# A nanobody against an Entamoeba Roadblock/LAMTOR2 domain-containing protein

The surface this nanobody covers on the Entamoeba Roadblock/LAMTOR2 domain-containing protein spans strands, loops and part of a helix, mixing hydrophobic side chains with polar and charged ones. All structures and effects on binding described here are computed predictions, not laboratory measurements.

Target sequence: MDSTTFCNELKQRIPGSIEVAMYNFNGVEIATSNEQQTNDNLKYFKEEEIYDNVAKFGRGKHSCSTIVMDDKTIMILTCGKIKVLISLQPLSNIGLVYSLLSSIQSSLSTIEI

Starting nanobody: EVQVVESGGGLVQPGGSLRLSCAASGFSFSTDLLLLGWYRQAPGNQHERVAIITKSGRTNYPDSVKGRFTISRDNAKNTGYLQMNSLKSEDTAVYYCATQAQRPGEPIGTYWGQGTQVTVSS

In silico complex, binder last:
Amino acid sequence: MDSTTFCNELKQRIPGSIEVAMYNFNGVEIATSNEQQTNDNLKYFKEEEIYDNVAKFGRGKHSCSTIVMDDKTIMILTCGKIKVLISLQPLSNIGLVYSLLSSIQSSLSTIEI
Amino acid sequence: EVQVVESGGGLVQPGGSLRLSCAASGFSFSTDLLLLGWYRQAPGNQHERVAIITKSGRTNYPDSVKGRFTISRDNAKNTGYLQMNSLKSEDTAVYYCATQAQRPGEPIGTYWGQGTQVTVSS
């Protein structure tokens, strides 16, 4: 499975999702489900204290950070050296994304970068 | 158990005002609340978000209600509010309160109220 297919398929599994994007450990975009627009997602990796609230879930090298804002929710899934960013409409079902973590991690292990 | 209950809906003439309340129990606004929002649904229409307030007090409104609706909260009362002014017939809908909160050691939960009817009719 290539990275673009991964992003597109994951977006389809998550109601309320706006974009799914994949980044390497240096913050370079590997793939995105949003081929028609360039979004500045890098700000979400660097300055967590600027955002209203950051909640964490997970353990070890498999973690999820969630930034809940007035216009969107950003979830960042860290799996080894790969980060997956999921943009959601406000009030989306975050619990669904949590329930997908093991499936996402398994799919990521099969991705050729 | 977490509960979110709306109140304050009713019948009002065009140009009038209503204030909706959203009372929460089972978590604390002061420590656990991440986001509180109001959305509405009229028969035959899609869900429409009408107001969002974050933990820090940042707000967001769609153009359809901006300047007329005001979201707020009182952390001490564990209650959110939607002040609706200059009401129009197109504001007629069931209004729902929703919250997202994280209690210590738990994942983020999303909690919806049952809805309260607002009818704007002459």

Numbering runs sequentially along each chain, without an antibody scheme. Of the binder's three recognition loops, CDR1 starts against target Val68 and Leu91, and CDR2 gathers around target Met69 and Asp70. CDR3 reaches from target Leu91 and Ser92 to Ala55, Phe57, Ile94 and Tyr98.

Every mutation is in the binder. Each variant is built from and compared with the reference, the best design so far.

## Threonine 54 to leucine

Following threonine 54 to leucine, how does the binder compare with the reference?

Result: It is predicted to bind worse. Binder Thr54 rests against target Met69 and Asp70. Leucine adds bulk and removes a hydroxyl, but the variant cannot be placed reliably on the target, so the cause is unclear.

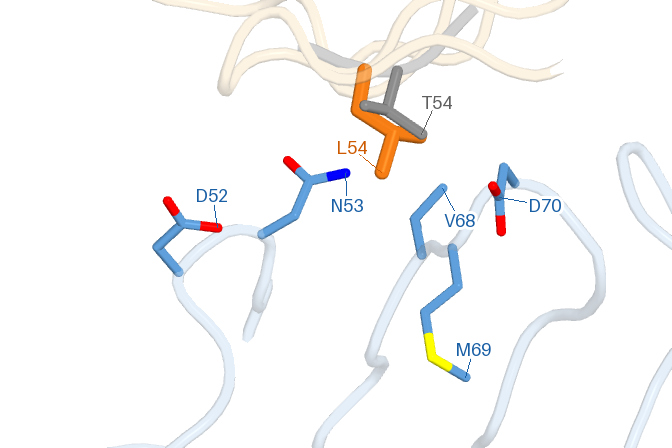
Threonine 54 to leucine near target Met69 and Asp70, with the old side chain gray, the new one orange and target residues blue. These views use one predicted model apiece and draw its polar contacts as dashes; the text follows the consensus of the predictions, so the two can differ.

## Leucine 34 to phenylalanine, leucine 35 to alanine, glutamine 100 to arginine

Is this triple variant affinity-enhancing, affinity-reducing or neutral?

Result: Strongly affinity-reducing, as modelled. Between them, the original residues cover target Val68 and Leu91 and hydrogen-bond to the Ser92 backbone. No dependable complex emerges afterward. A large ring or a charge may suit this hydrophobic patch poorly, but no mutation is isolated.

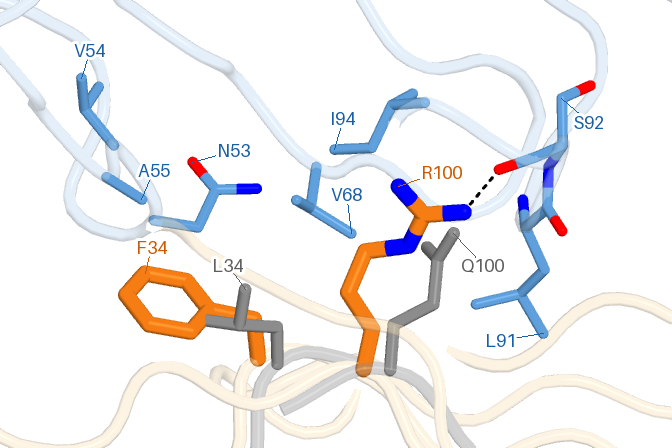
Glutamine 100 to arginine and leucine 34 to phenylalanine near target Val68, Leu91 and Ser92.

## Leucine 36 to methionine, threonine 54 to leucine, isoleucine 108 to proline

What effect do these mutations have on affinity?

Result: Predicted affinity increases, and all three enter the reference. Binder Pro108 keeps isoleucine's contacts with target Ala55 and Ile94 and trades Thr66 for Tyr98. Binder Leu54 still meets target Met69 and Asp70, while position 36 has no consistent contact before or after.

Elsewhere, binder Gln102 reaches target Ala55, binder Thr110 hydrogen-bonds to the target's Ser92 backbone, and binder Ser56 loses its bond to target Asp52. CDR3 may be better seated, though this variant alone cannot assign credit.

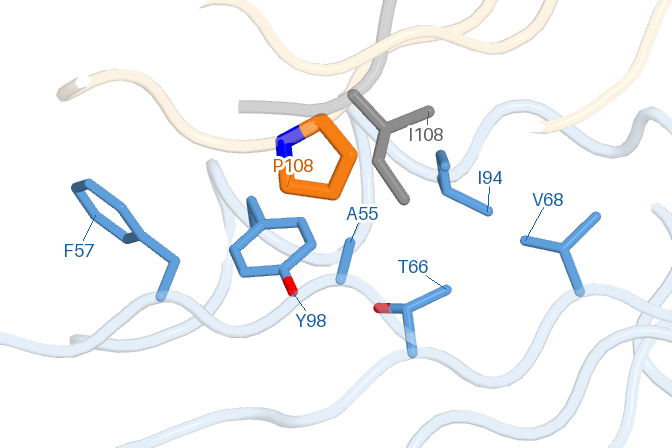
Isoleucine 108 to proline near target Ala55, Ile94 and Tyr98.

## Proline 108 to isoleucine

True or false: changing proline 108 back to isoleucine would favor binding?

Result: False; it is predicted to disfavor binding greatly. Proline's fit against target Ala55, Ile94 and Tyr98 gives way to an uncertain placement. Because binder Met36 and Leu54 remain, this shows that the preceding gain depends on proline, perhaps because its ring restrains the loop's backbone.

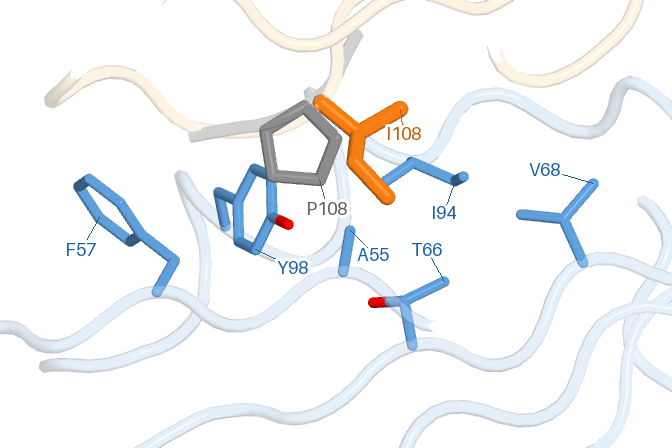
Proline 108 to isoleucine near target Ala55, Ile94 and Tyr98.

## Glutamine 100 to isoleucine

How would you describe the impact of glutamine 100 to isoleucine?

Result: Positive for predicted binding, and the variant becomes the reference. Binder Gln100 touches target Leu91 and Ile94 and hydrogen-bonds to the Ser92 backbone, whereas isoleucine lies against target Val68 and Leu91. The hydrophobic match seems to outweigh losing that bond, along with binder Leu34's contact with target Ala55 and binder Ile52's with target Leu91.

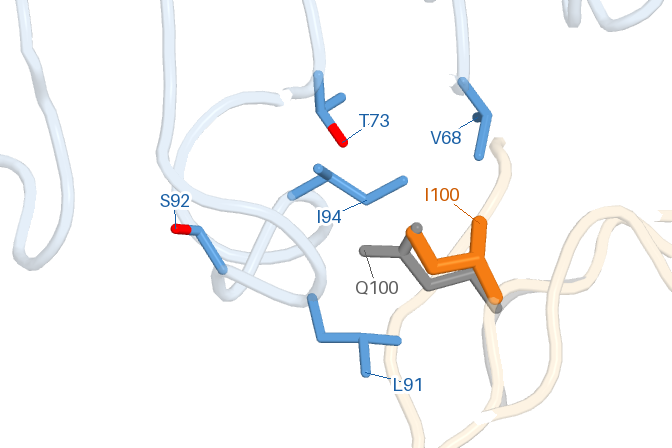
Glutamine 100 to isoleucine near target Val68, Leu91 and Ser92.

## Arginine 58 to histidine, isoleucine 100 to tryptophan, glutamate 106 to tryptophan

Tighter or looser binding after these mutations?

Result: Much looser, the prediction says. Binder Arg58 forms a salt bridge with target Asp70, binder Ile100 covers target Val68 and Leu91, and binder Glu106 only grazes target Phe57. The variant finds no convincing arrangement. A lost charge pair or crowding by tryptophan could each contribute.

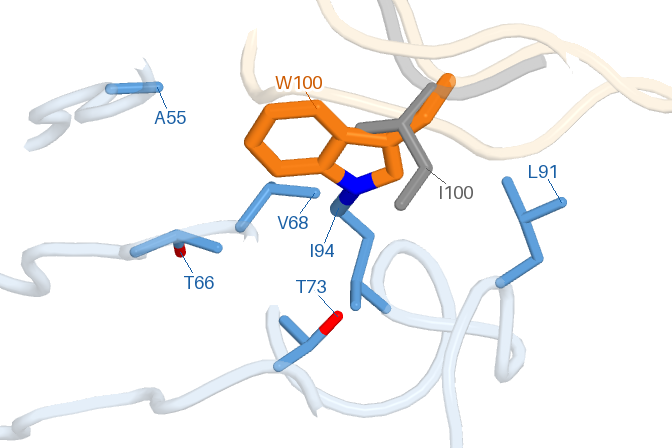
Isoleucine 100 to tryptophan near target Val68, Leu91 and Ile94.

## Glutamine 102 to valine

Following glutamine 102 to valine, how does binding compare with the reference?

Result: It is expected to be worse. Both residues touch target Ala55, but only glutamine hydrogen-bonds to the target's Lys56 backbone. Valine's side chain has no polar group to replace that bond, which probably explains the decline.

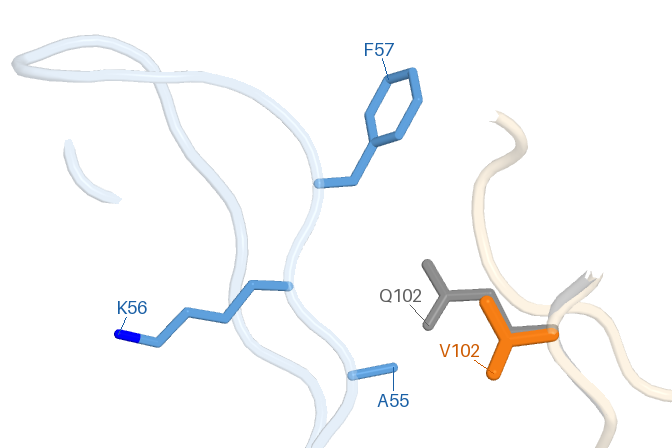
Glutamine 102 to valine near target Ala55, Lys56 and Phe57.

## Leucine 34 to threonine, leucine 35 to isoleucine, proline 108 to leucine

Does this combination count as affinity-enhancing, affinity-reducing or neutral?

Result: Sharply affinity-reducing in the prediction. In the reference, the two leucines together cover target Asn53, Val68 and Leu91, and proline meets target Ala55, Ile94 and Tyr98. The variant's contacts are unresolved, and with two loops altered, the blame cannot be divided.

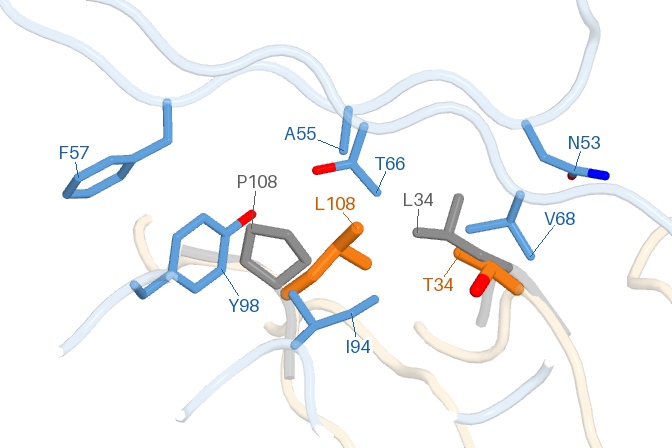
Proline 108 to leucine and leucine 34 to threonine near target Asn53, Val68 and Tyr98.

## Proline 108 to leucine

What does proline 108 to leucine do to affinity on its own?

Result: Computed affinity decreases greatly. No trustworthy pose replaces proline's seat on target Ala55, Ile94 and Tyr98. This mutation suffices for a large loss even with CDR1 intact, suggesting that hydrophobicity is not enough here.

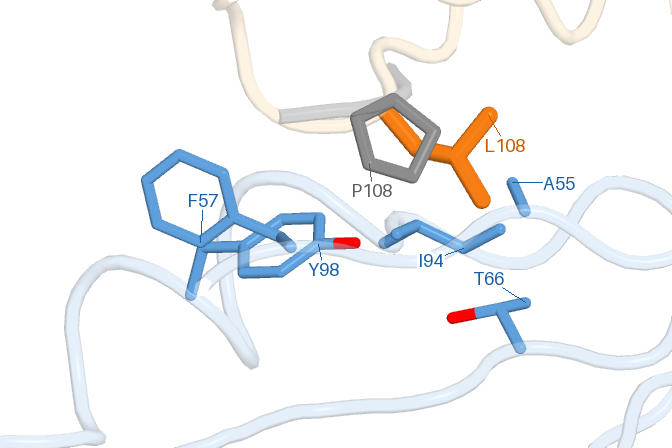
Proline 108 to leucine near target Ala55, Ile94 and Tyr98.

## Proline 108 to methionine

True or false: proline 108 to methionine would favor binding?

Result: False; modelled binding suffers badly. Flexible methionine might in principle adapt to proline's partners, target Ala55, Ile94 and Tyr98, yet the complex is poorly defined. An adaptable side chain apparently cannot substitute for a constrained backbone.

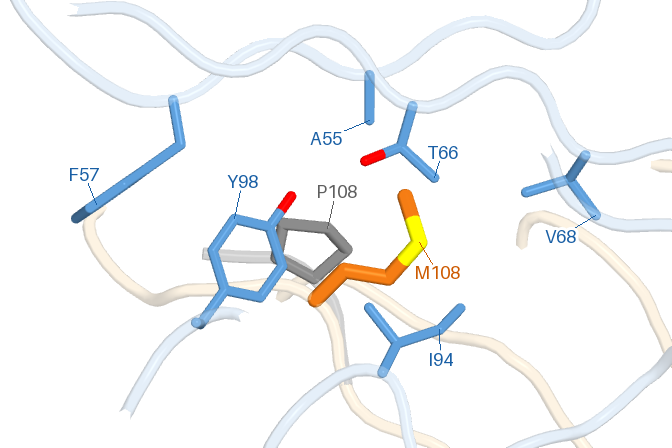
Proline 108 to methionine near target Ala55, Ile94 and Tyr98.

## Proline 108 to threonine

How would you describe the impact of proline 108 to threonine?

Result: Very negative for predicted binding. Threonine keeps target Ile94 but loses Ala55 and Tyr98, and a new contact between binder Ile100 and target Ile94 does not compensate. Since small polar and larger hydrophobic replacements all fall short, proline's particular geometry is the likely requirement.

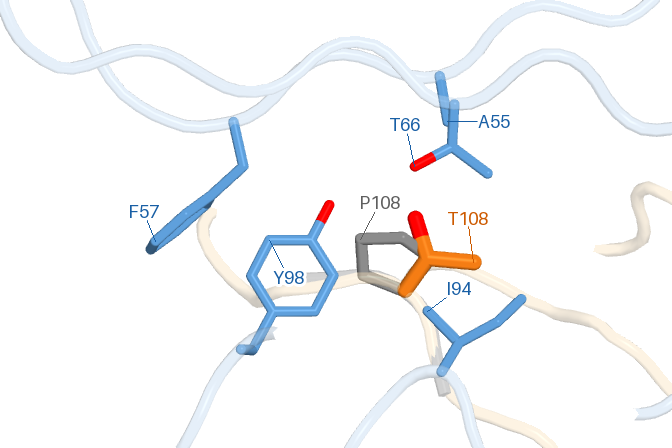
Proline 108 to threonine near target Ala55, Ile94 and Tyr98.

## Asparagine 60 to isoleucine, glycine 109 to proline, threonine 110 to isoleucine

Is binding tighter or looser with these mutations?

Result: Far looser, as computed. Binder Asn60 hydrogen-bonds to target Asp70, and binder Thr110 to the backbone of target Ser92 and Ile94, while binder Gly109 just brushes target Ile94. The variant has no settled placement. Isoleucine side chains cannot make such bonds, and proline may distort the loop, but these effects are not separated.

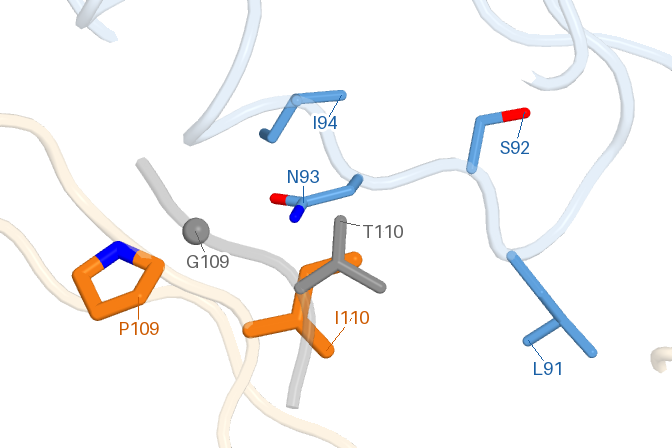
Threonine 110 to isoleucine and glycine 109 to proline near target Ser92 and Ile94.

## Isoleucine 52 to lysine

Following isoleucine 52 to lysine, how does the binder compare with the reference?

Result: It is predicted to bind far worse. Lysine keeps the contact with target Asp70 and adds a salt bridge to it. However, binder Leu34 loses its packing against target Asn53 and Val68, as does binder Asn60 against target Asp70. The new charge pair seems to come at the expense of the surrounding fit.

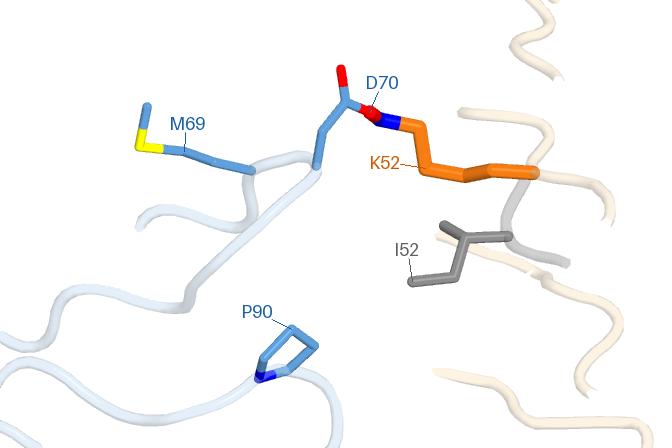
Isoleucine 52 to lysine near target Met69, Asp70 and Pro90.

## Asparagine 60 to serine

Is asparagine 60 to serine affinity-enhancing, affinity-reducing or neutral?

Result: Neutral in the prediction, so the reference keeps asparagine. The shorter serine still touches target Asp70 but drops the hydrogen bond. That bond appears dispensable, possibly because binder Arg58 already pairs with the same carboxylate.

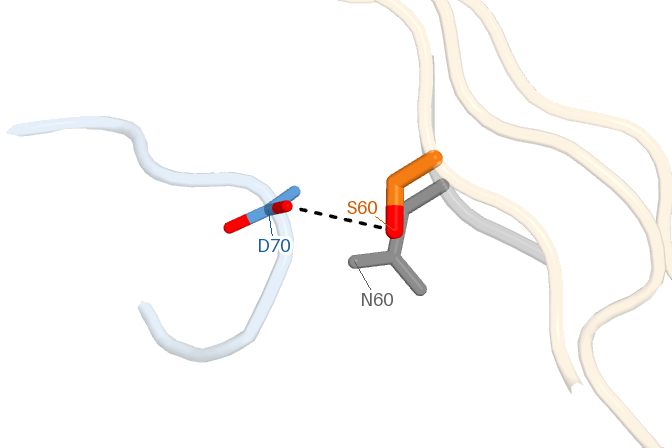
Asparagine 60 to serine near target Asp70.

## Proline 107 to leucine

What effect does proline 107 to leucine have on affinity?

Result: Modelled affinity decreases. Both residues lie against the aromatic target residues Phe57 and Tyr98, so the contacts do not explain the loss. This proline may also help hold CDR3 in shape.

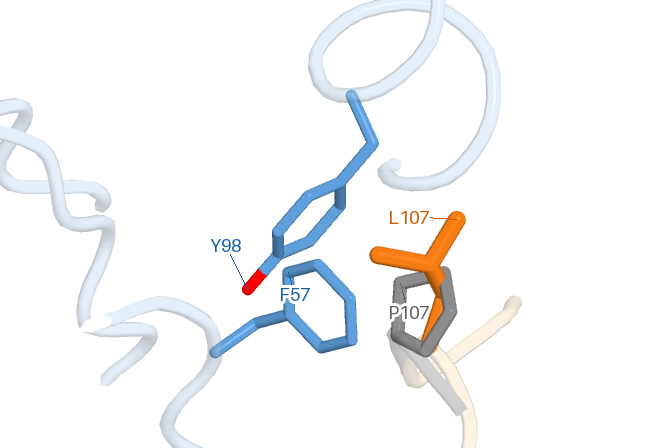
Proline 107 to leucine near target Phe57 and Tyr98.

## Leucine 35 to methionine

True or false: leucine 35 to methionine would favor binding?

Result: False; predicted binding is essentially unaffected, and the reference stands. Methionine touches target Val68 and Leu91 just as leucine does, consistent with an exchange between hydrophobic side chains of similar size.

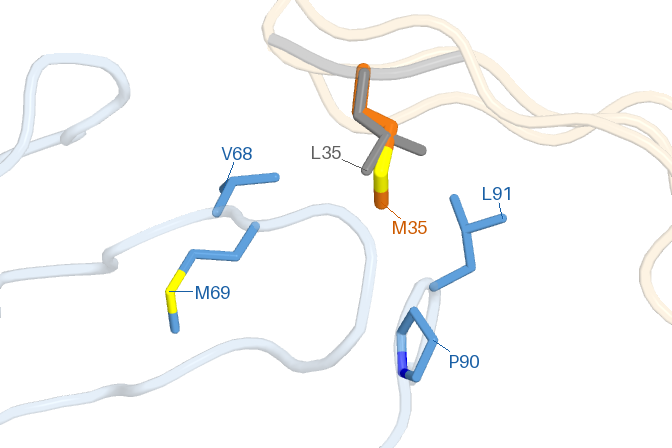
Leucine 35 to methionine near target Val68 and Leu91.

## Leucine 35 to lysine, glutamate 106 to leucine, proline 107 to leucine

How would you describe the combined impact of these mutations?

Result: Strongly negative for computed binding, with no reliable complex to inspect. Lysine brings charge to a position facing target Val68 and Leu91, while the leucines replace a faint contact with target Phe57 and proline's contacts with Phe57 and Tyr98. The proline mutation is unfavorable alone; the share of the other two is unknown.

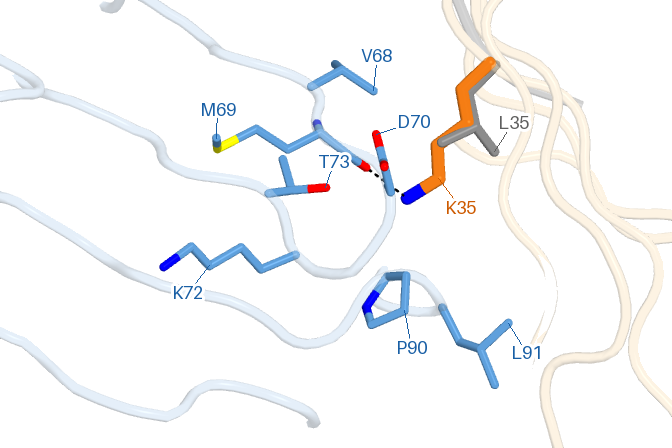
Leucine 35 to lysine near target Val68 and Leu91.

## Leucine 34 to aspartate

Tighter or looser binding after leucine 34 to aspartate?

Result: Much looser, as modelled. Binder Leu34 nestles against target Asn53 and Val68, and its backbone hydrogen-bonds to that asparagine. The variant's position is uncertain, but burying a carboxylate beside valine would plausibly be costly.

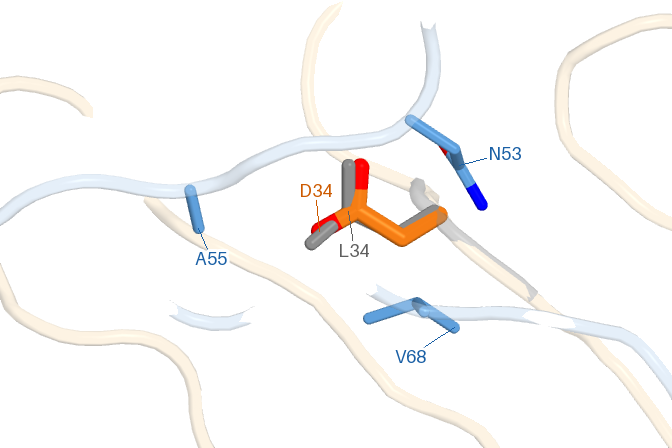
Leucine 34 to aspartate, overlaid on the reference pose, near target Asn53, Ala55 and Val68.

## Leucine 35 to alanine

Following leucine 35 to alanine alone, how does the binder compare with the reference?

Result: It is predicted to bind better and becomes the reference. Leucine contacts target Val68 and Leu91, whereas alanine merely skims Val68. Binder Arg49 and Ile52 now reach target Leu91, and binder Arg58 adds packing against target Asp70, although binder Gln102 loses target Ala55.

The smaller side chain may let its neighbors settle closer. The same mutation appears earlier in an unfavorable triple variant, a reminder that a group's outcome need not apply to each member.

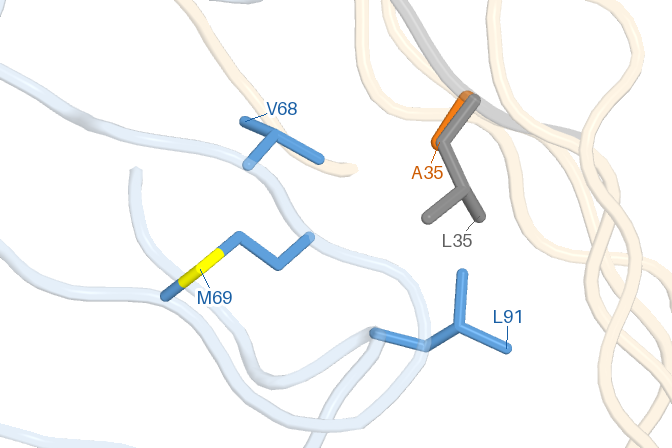
Leucine 35 to alanine near target Val68, Met69 and Leu91.

## Which design comes out best?

The best design combines leucine 35 to alanine, leucine 36 to methionine, threonine 54 to leucine, glutamine 100 to isoleucine and isoleucine 108 to proline. It is predicted to bind far better than the starting nanobody, through a confidently modelled interface.

Final sequence: EVQVVESGGGLVQPGGSLRLSCAASGFSFSTDLLAMGWYRQAPGNQHERVAIILKSGRTNYPDSVKGRFTISRDNAKNTGYLQMNSLKSEDTAVYYCATIAQRPGEPPGTYWGQGTQVTVSS

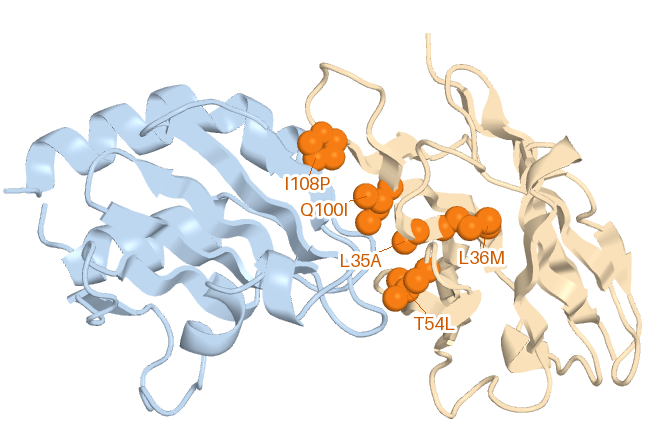
The final complex, with the target pale blue, the binder pale orange and side chains that differ from the start as orange spheres.

## What does this target want from a binder?

The predictions favor compact hydrophobic packing from a constrained CDR3. Binder Pro107 and Pro108 together cover target Ala55, Phe57, Ile94 and Tyr98, and every replacement tried fares worse, especially at 108. Around target Val68 and Leu91, the preferred binder residues are aliphatic Leu34 and Ile100, with a small alanine at 35.

The favored polar contacts run from binder Gln102 and Thr110 to the target backbone, and from binder Arg58 to target Asp70. Binder Ile52 and Leu54 flank that aspartate, though neither Leu54 nor Met36 is shown to help alone. Binder position 60 accepts asparagine or serine.

The predictions argue against aspartate at binder position 34, lysine at 52 despite its salt bridge, and giving up the hydrogen bond at 102. Bulky or charged residues at 100 also look unpromising, although that evidence comes only from combined mutations.